# Fitting a helical minibinder to ArsR

How does a small helical protein cover a surface where oily side chains lie beside charged ones and helices give way to loops? That is the problem posed by this site on ArsR, a DNA-binding transcriptional repressor from Alphaproteobacteria. All structures and binding changes here are computed, and none has been checked by experiment.

Target sequence: MKPDDAILALGALAQEDRLAAFRLLMMEGGQGLPSGTIAERLDVAPTRMSFHLATLEKAGLLNTRREGRHIHYSVDYLRMRSLLGFLIEDCCGNNPAVCCFSVGVPNQETH

Starting binder: SNPAEMSEDQLAGYLLWVVFEVYVVLANGGSYSPEERREVEREIDEIERAVERVEDEELREIMRADAKNVRALLRRMAERAAQ

Predicted complex (target, then binder):
Amino acid sequence: MKPDDAILALGALAQEDRLAAFRLLMMEGGQGLPSGTIAERLDVAPTRMSFHLATLEKAGLLNTRREGRHIHYSVDYLRMRSLLGFLIEDCCGNNPAVCCFSVGVPNQETH
Amino acid sequence: SNPAEMSEDQLAGYLLWVVFEVYVVLANGGSYSPEERREVEREIDEIERAVERVEDEELREIMRADAKNVRALLRRMAERAAQ
Repeated sequence: MKPDDAILALGALAQEDRLAAFRLLMMEGGQGLPSGTIAERLDVAPTRMSFHLATLEKAGLLNTRREGRHIHYSVDYLRMRSLLGFLIEDCCGNNPAVCCFSVGVPNQETH
Repeated sequence: SNPAEMSEDQLAGYLLWVVFEVYVVLANGGSYSPEERREVEREIDEIERAVERVEDEELREIMRADAKNVRALLRRMAERAAQ
């Protein structure tokens, strides 16, 4: 993941309602939820929730799927894994006592 | 939440969220109390047991790696606290 992509994703998560929506969708699984359901569960105005979901989608964190007349939002798990790999791999740097995602040895590449 | 009752998609998302939550604590210079650490480790044990029932081999391997990453983050948190 490029640094600019990571910055965009972190910026999208840096708001209370967006983080709550993302958490809800992370736990929902591949089916996702329509924006109205997300807004209702989080007690956020539907127009405001739609804006938040668009922000998360633009950051690459959400996918959309058309189901009938409704748009379902779900987490792009590969994108989220890539973000975490970028963040944690840098934490593990050249310290062999610190473990990256799929790598416990410095200089190994992972996804 | 009960990992044994989750679908494999729900389990994968839940586990990835646990990775994220532990990372945030570590990144903010925080640590868990001994009780909090035991609760997270217990939860990962339950998740790992549920992961072994996932039939999709590729997904199962990804989730195994995620669980391993949570444990690695917990170790790093403990090591930093000891320094």

At the outset, the binder's helix 1 lays L16, W17, V19, F20 and Y23 against the target's helices, while D66 on its helix 3 forms a salt bridge with target R81. Each trial mutates the working design, meaning the best binder so far, and is judged against it.

## The faces of helices 1 and 3

Does L16Y, on helix 1, improve binding to the target?

Result: No, predicted binding declines sharply. Binder L16 rests against target M26 and R81, and with tyrosine there the binder has no reliable placement. The larger, rigid ring may fit poorly between them, and leucine stays.

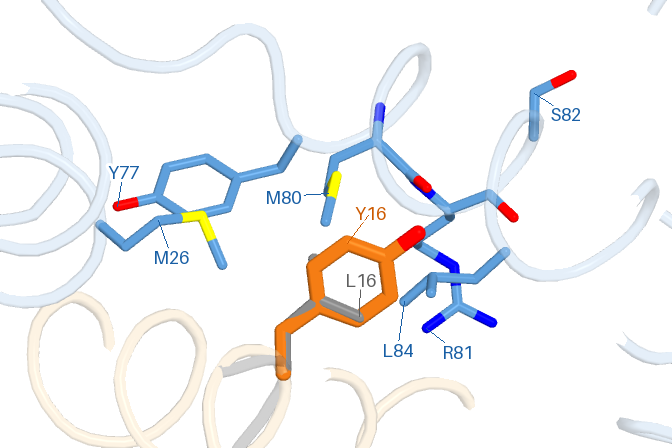
L16Y overlaid on the earlier pose, with the old side chain gray, the new one orange, and target M26, Y77, M80, R81, S82 and L84 blue. Each close-up shows one of several predicted models, with close polar atoms joined by dashes; some don't hold up in repeat predictions, and the text doesn't count them.

Is binding diminished by I62W, on helix 3?

Result: No, it is predicted to be about the same. Binder I62 touches target R81, and tryptophan extends that contact to target L78, P106 and N107, while binder N69 gains a hydrogen bond to the backbone of target C100. The added contacts bring no evident benefit, so the mutation is left behind.

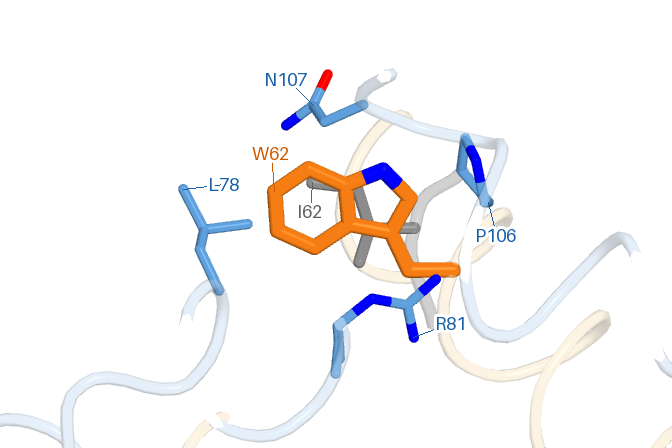
I62W with target L78, R81, P106 and N107.

What about Y23L, on helix 1: is it worth making?

Result: Probably, yes; a large gain in binding is predicted. Leucine meets target L87 and I88, just as tyrosine does, but the binder shifts, bringing its L26 against target C91 and easing its I62 away from target R81. A compact side chain without a hydroxyl plausibly seats better on this aliphatic patch. Y23L enters the working design.

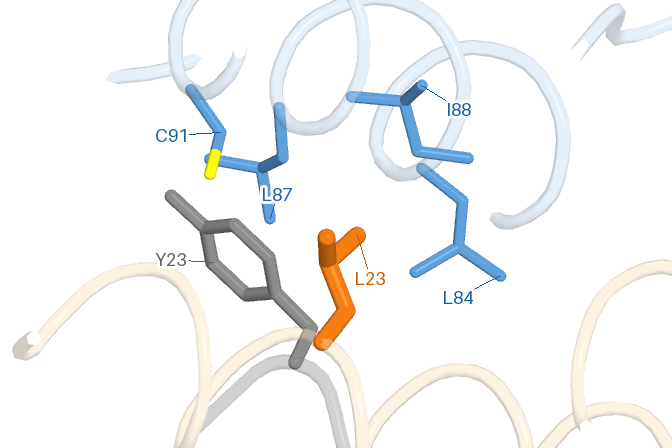
Y23L with target L84, L87, I88 and C91.

In which direction does W17N, on helix 1, push binding?

Result: Steeply downward, by prediction. Binder W17 spreads across target L19, F22, R23 and M26, whereas the asparagine variant yields no trustworthy complex. A small polar amide presumably cannot replace the broad surface of an indole ring.

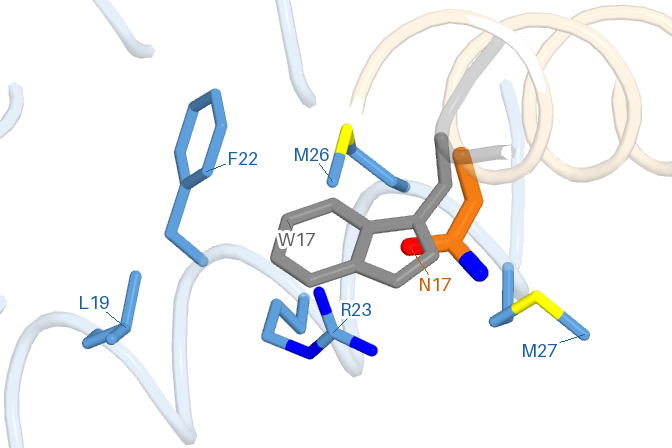
W17N with target L19, F22, R23, M26 and M27.

Does L73F, on helix 3, tend to improve or spoil binding?

Result: It seems to do neither in the prediction. Binder L73 has no lasting target contact in the working design, and phenylalanine reaches target I88 and C92. Reaching them is apparently not enough to help, and leucine remains.

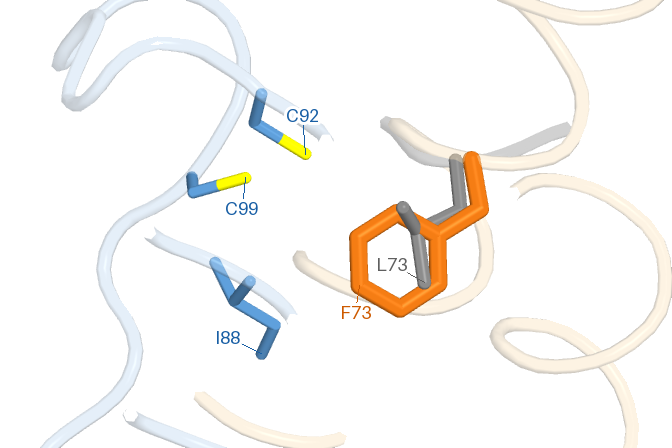
L73F with target I88, C92 and C99, the earlier binder overlaid on the new pose.

## Helix 1 and the polar positions

Compared with the working design, does D9Q+L23W bind better?

Result: No, computed binding declines greatly. On helix 1, binder D9 lies against target G29, and binder L23 against target L87 and I88; after both mutations, the binder's position is uncertain. Too much bulk at position 23 would agree with leucine's advantage over tyrosine, but the loss of aspartate may also matter.

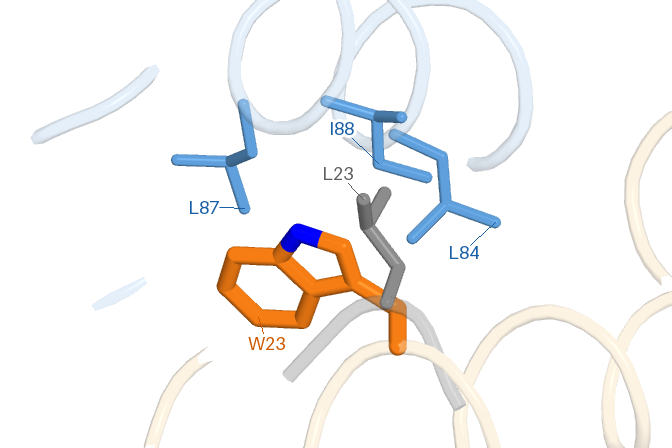
L23W with target L84, L87 and I88.

Is binding diminished in the W17D+D66W variant?

Result: Yes, it is predicted to be severely diminished. The pair removes both the binder's ring over target L19, F22, R23 and M26 and its salt bridge to target R81, and no dependable arrangement emerges. W17N suggests that losing the ring could be enough, so the value of the salt bridge remains open.

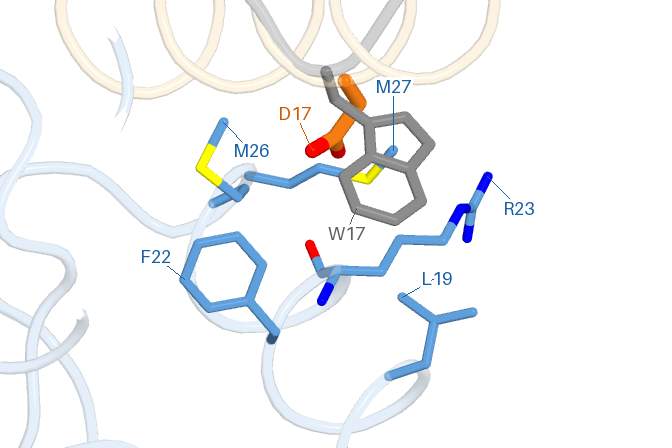
W17D overlaid on the earlier pose, with target L19, F22, R23, M26 and M27.

Would L16F be worth a place on helix 1?

Result: Probably not; binding is predicted to fall a long way. Binder L16 now nestles among target M26, M80, R81 and L84, and the phenylalanine variant cannot be placed with confidence. Phenylalanine lacks tyrosine's hydroxyl, which points to the ring's size or shape as their shared difficulty.

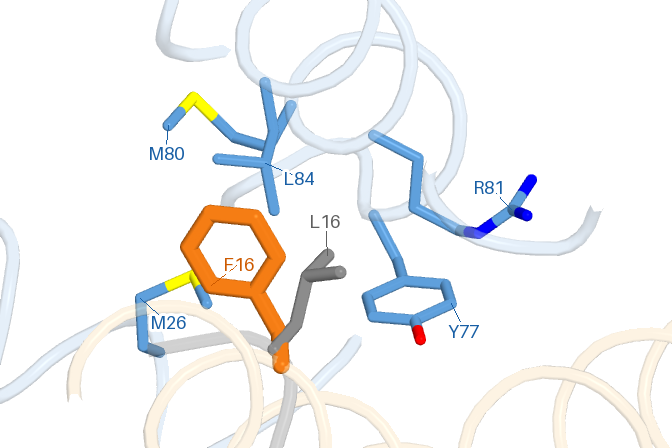
L16F with target M26, Y77, M80, R81 and L84.

Which way does Q10F+R80M move binding?

Result: Far downward, as modelled. Binder Q10, on helix 1, touches target E28, while binder R80, on helix 3, has no regular partner on the target. The variant gives no convincing complex. An oily ring may be a poor neighbor for glutamate, or losing arginine may affect the binder itself; this trial cannot separate the two.

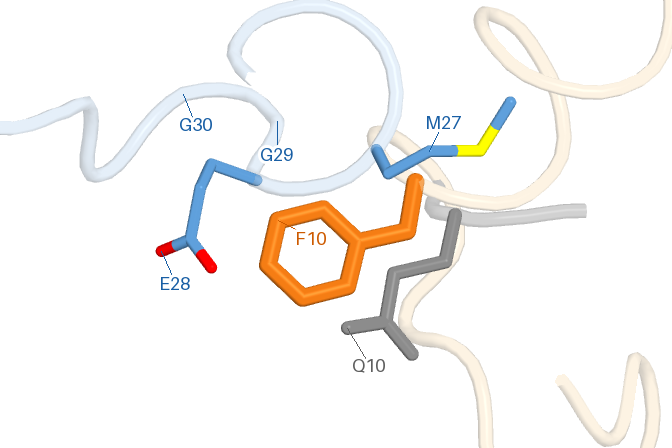
Q10F with target M27, E28, G29 and G30.

## Around target F101 and M26

Does I62L+N69M, on helix 3, tend to help or harm binding?

Result: It tends to improve predicted binding. Binder I62 only grazes target R81, whereas leucine lies against target R81, V105 and P106. Binder N69 touches target F101, and methionine keeps that partner while adding target I88, C99 and C100. Binder E58 also meets target P106.

Nonpolar side chains of these shapes may suit this largely hydrophobic stretch of target loop, although neither mutation can be credited alone. Both join the working design.

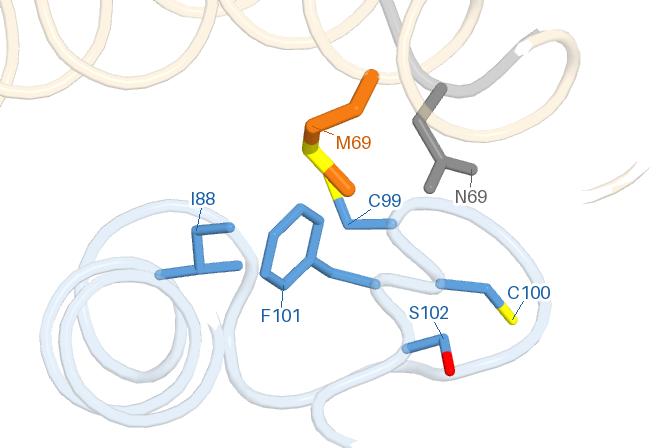
N69M with target I88, C99, C100, F101 and S102.

Does G13N, on helix 1, improve on the working design?

Result: No, modelled binding declines. Binder G13 just brushes target M26 and Y77; asparagine presses against M26 and hydrogen-bonds to its backbone. The binder shifts, so that its A12, L16 and L59 meet target Y77, but its L16 leaves target M26 and F101 and its E58 leaves target P106. Making room for a side chain may cost more than the hydrogen bond returns.

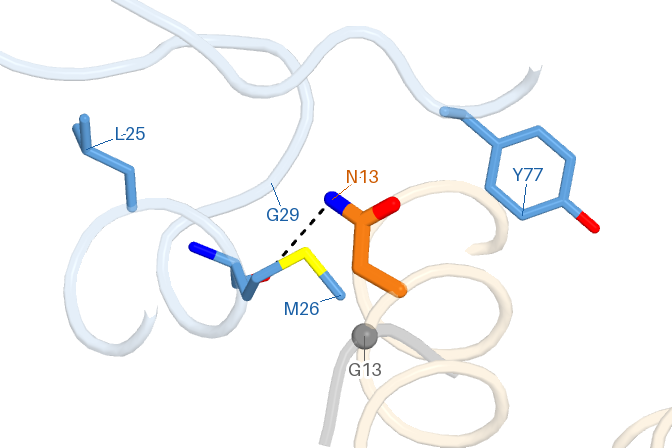
G13N with target L25, M26, G29 and Y77.

Does V19M, on helix 1, diminish binding?

Result: No; predicted binding is enhanced. Binder V19 touches target L84, and the longer methionine spans target L84 and F101. Binder F20 gains target L87, although binder L16 loses target M26 and F101, and binder R76 loses its hydrogen bond to the backbone of target C91. A flexible nonpolar link between the target's helix and loop seems to outweigh those losses. V19M is carried forward.

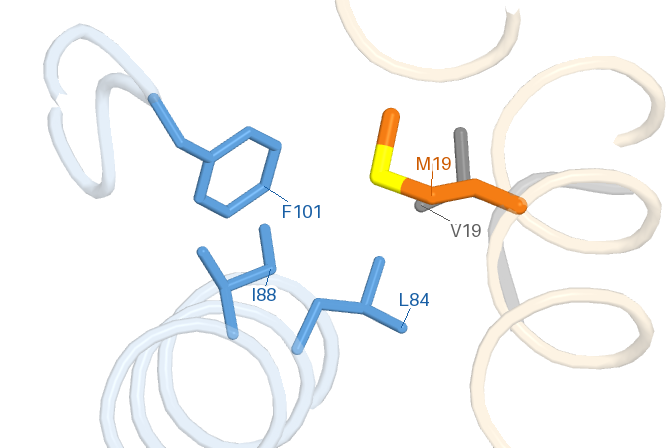
V19M with target L84, I88 and F101.

## Along the target's helices

Is F20A, on helix 1, worth making?

Result: Probably not; a large fall in binding is predicted. Binder F20 sits among target L13, M80, L84 and L87, and with alanine the binder finds no well-defined seat. A methyl group would likely leave much of this hydrophobic hollow empty.

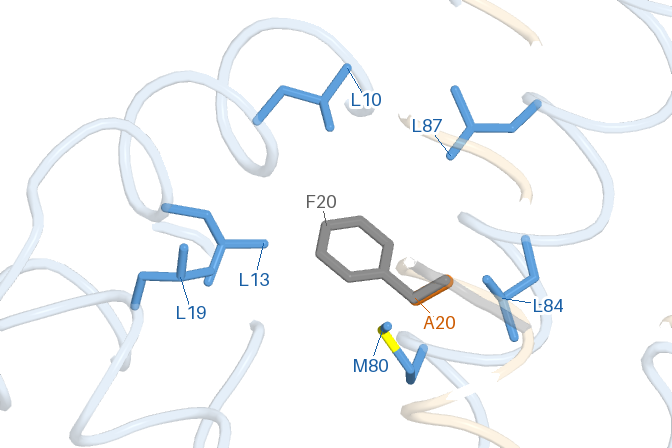
F20A overlaid on the earlier pose, with target L10, L13, L19, M80, L84 and L87.

In which direction does W17M+L26V, on helix 1, push binding?

Result: Sharply downward in the prediction. Binder W17 covers target L19, R23 and M26, of which methionine retains only R23. At binder position 26, valine firms up a faint contact with target C91. Binder E21 gains a salt bridge to target R23, and binder M69 picks up target C99 and C100, without making up the difference. The missing indole is the likelier cause, given W17N, though valine's share is unknown.

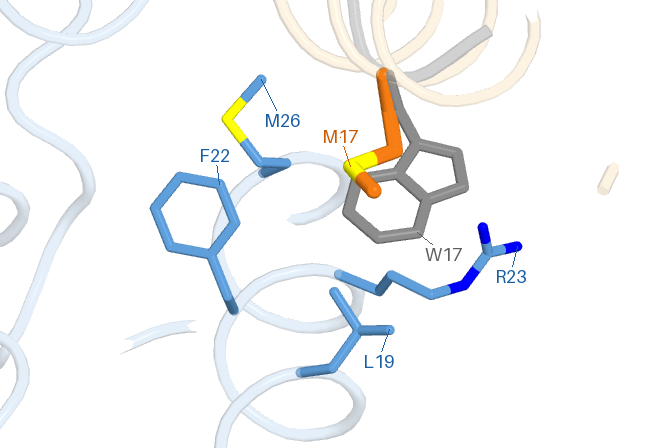
W17M with target L19, F22, R23 and M26.

In the present working design, does L16Y tend to improve or spoil binding?

Result: It tends to spoil it, by prediction. Tyrosine keeps leucine's contacts with target R81 and L84 and adds target Y77. The binder moves, bringing its D9 to target G30 and Y77 and its A12 to target Y77, while its F20 and L23 both lose target L87. The ring appears to find room at the expense of packing farther along the helix.

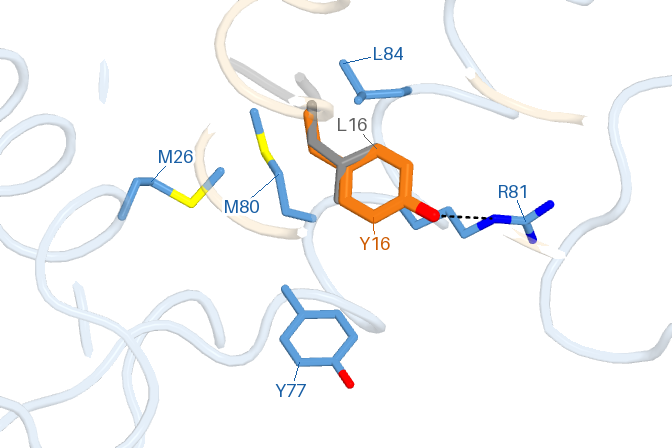
L16Y with target M26, Y77, M80, R81 and L84.

Does the L23M version bind better than the working design?

Result: No, binding is expected to decline. Binder L23 touches target L84, L87 and I88, and methionine keeps only the latter two. Binder F20 also loses target L87, though binder M69 gains target C99 and C100. Both side chains are nonpolar, so leucine's branched shape may be what suits this patch.

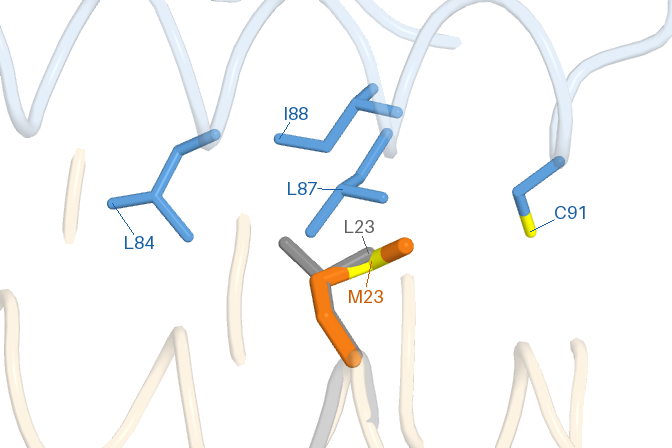
L23M with target L84, L87, I88 and C91.

Is binding diminished in the F20L variant?

Result: Yes, greatly diminished in the prediction. Leucine holds on to target M80 and L84 but misses target L13 and L87, which binder F20 reaches. Taken with F20A, this suggests that the hollow needs the reach and breadth of the ring as well as its oiliness.

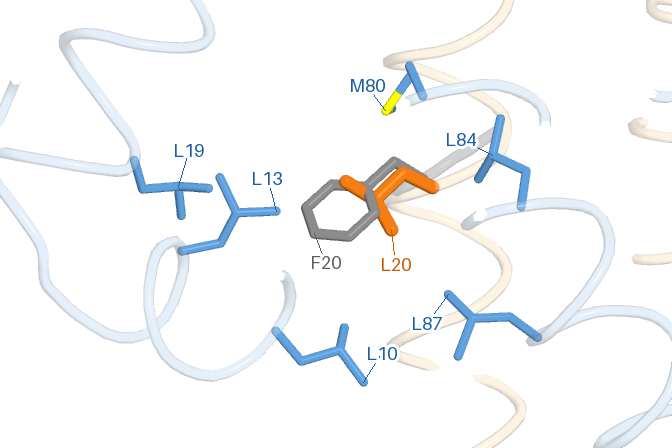
F20L with target L10, L13, L19, M80, L84 and L87.

Would Y14A+L73P be worth adopting?

Result: Probably not; binding is predicted to fall steeply. Alanine gives up the contact of binder Y14 with target M27, and proline loses the light touch of binder L73 on target I88, C91, C92 and V98. As the binder shifts, its D9 meets and hydrogen-bonds to the backbone of target G30 and its L16 reaches target Y77, but its F20 loses target L87 and its L23 loses target L84. Proline lacks a backbone amide hydrogen and may distort helix 3, yet either mutation could be responsible.

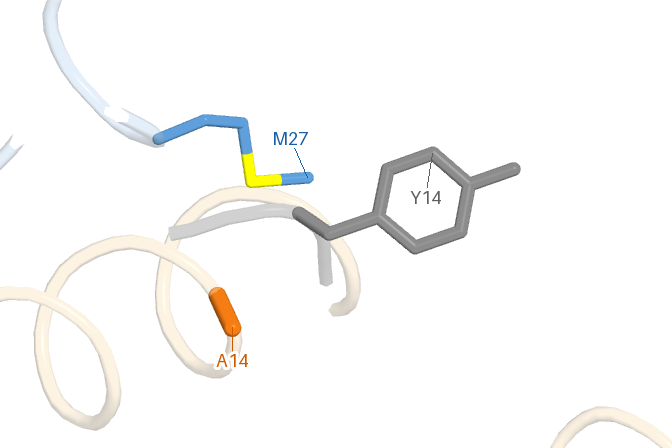
Y14A with target M27.

## The whole interface

The best design of the series carries V19M+Y23L+I62L+N69M. It is predicted to bind far better than the start, with a confidently modelled interface.

Final binder: SNPAEMSEDQLAGYLLWVMFEVLVVLANGGSYSPEERREVEREIDEIERAVERVEDEELRELMRADAKMVRALLRRMAERAAQ

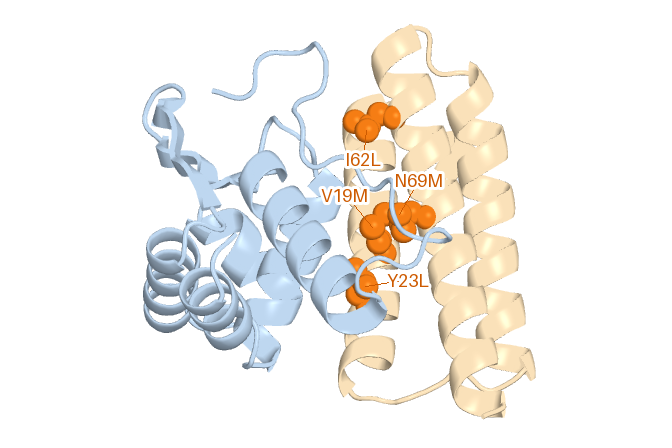
The final complex, with the target pale blue, the binder pale orange, and side chains that differ from the start as orange spheres.

What, then, does this target want? The predictions favor a hydrophobic face on binder helix 1, with large rings in particular places: W17 across target L19, R23 and M26, and F20 among target L13, M80, L84 and L87. Around them they favor leucine at binder position 16, beside target R81 and L84; leucine at 23, on target L84, L87 and I88; and methionine at 19, reaching target F101. On helix 3, they favor binder L62 and M69 together, against the target's loop. Binder D66 retains its salt bridge to target R81, although its contribution is never isolated.

The same predictions argue against smaller side chains at binder positions 17 and 20, aromatic rings at 16 and 23, methionine at 23 and asparagine at 13. Proline within helix 3 is suspect too, with less certainty, and added rings at 62 or 73 offer no predicted gain. Across this site, they favor a side chain that fits its place and preserves the central hydrophobic packing over one that merely touches more of the target.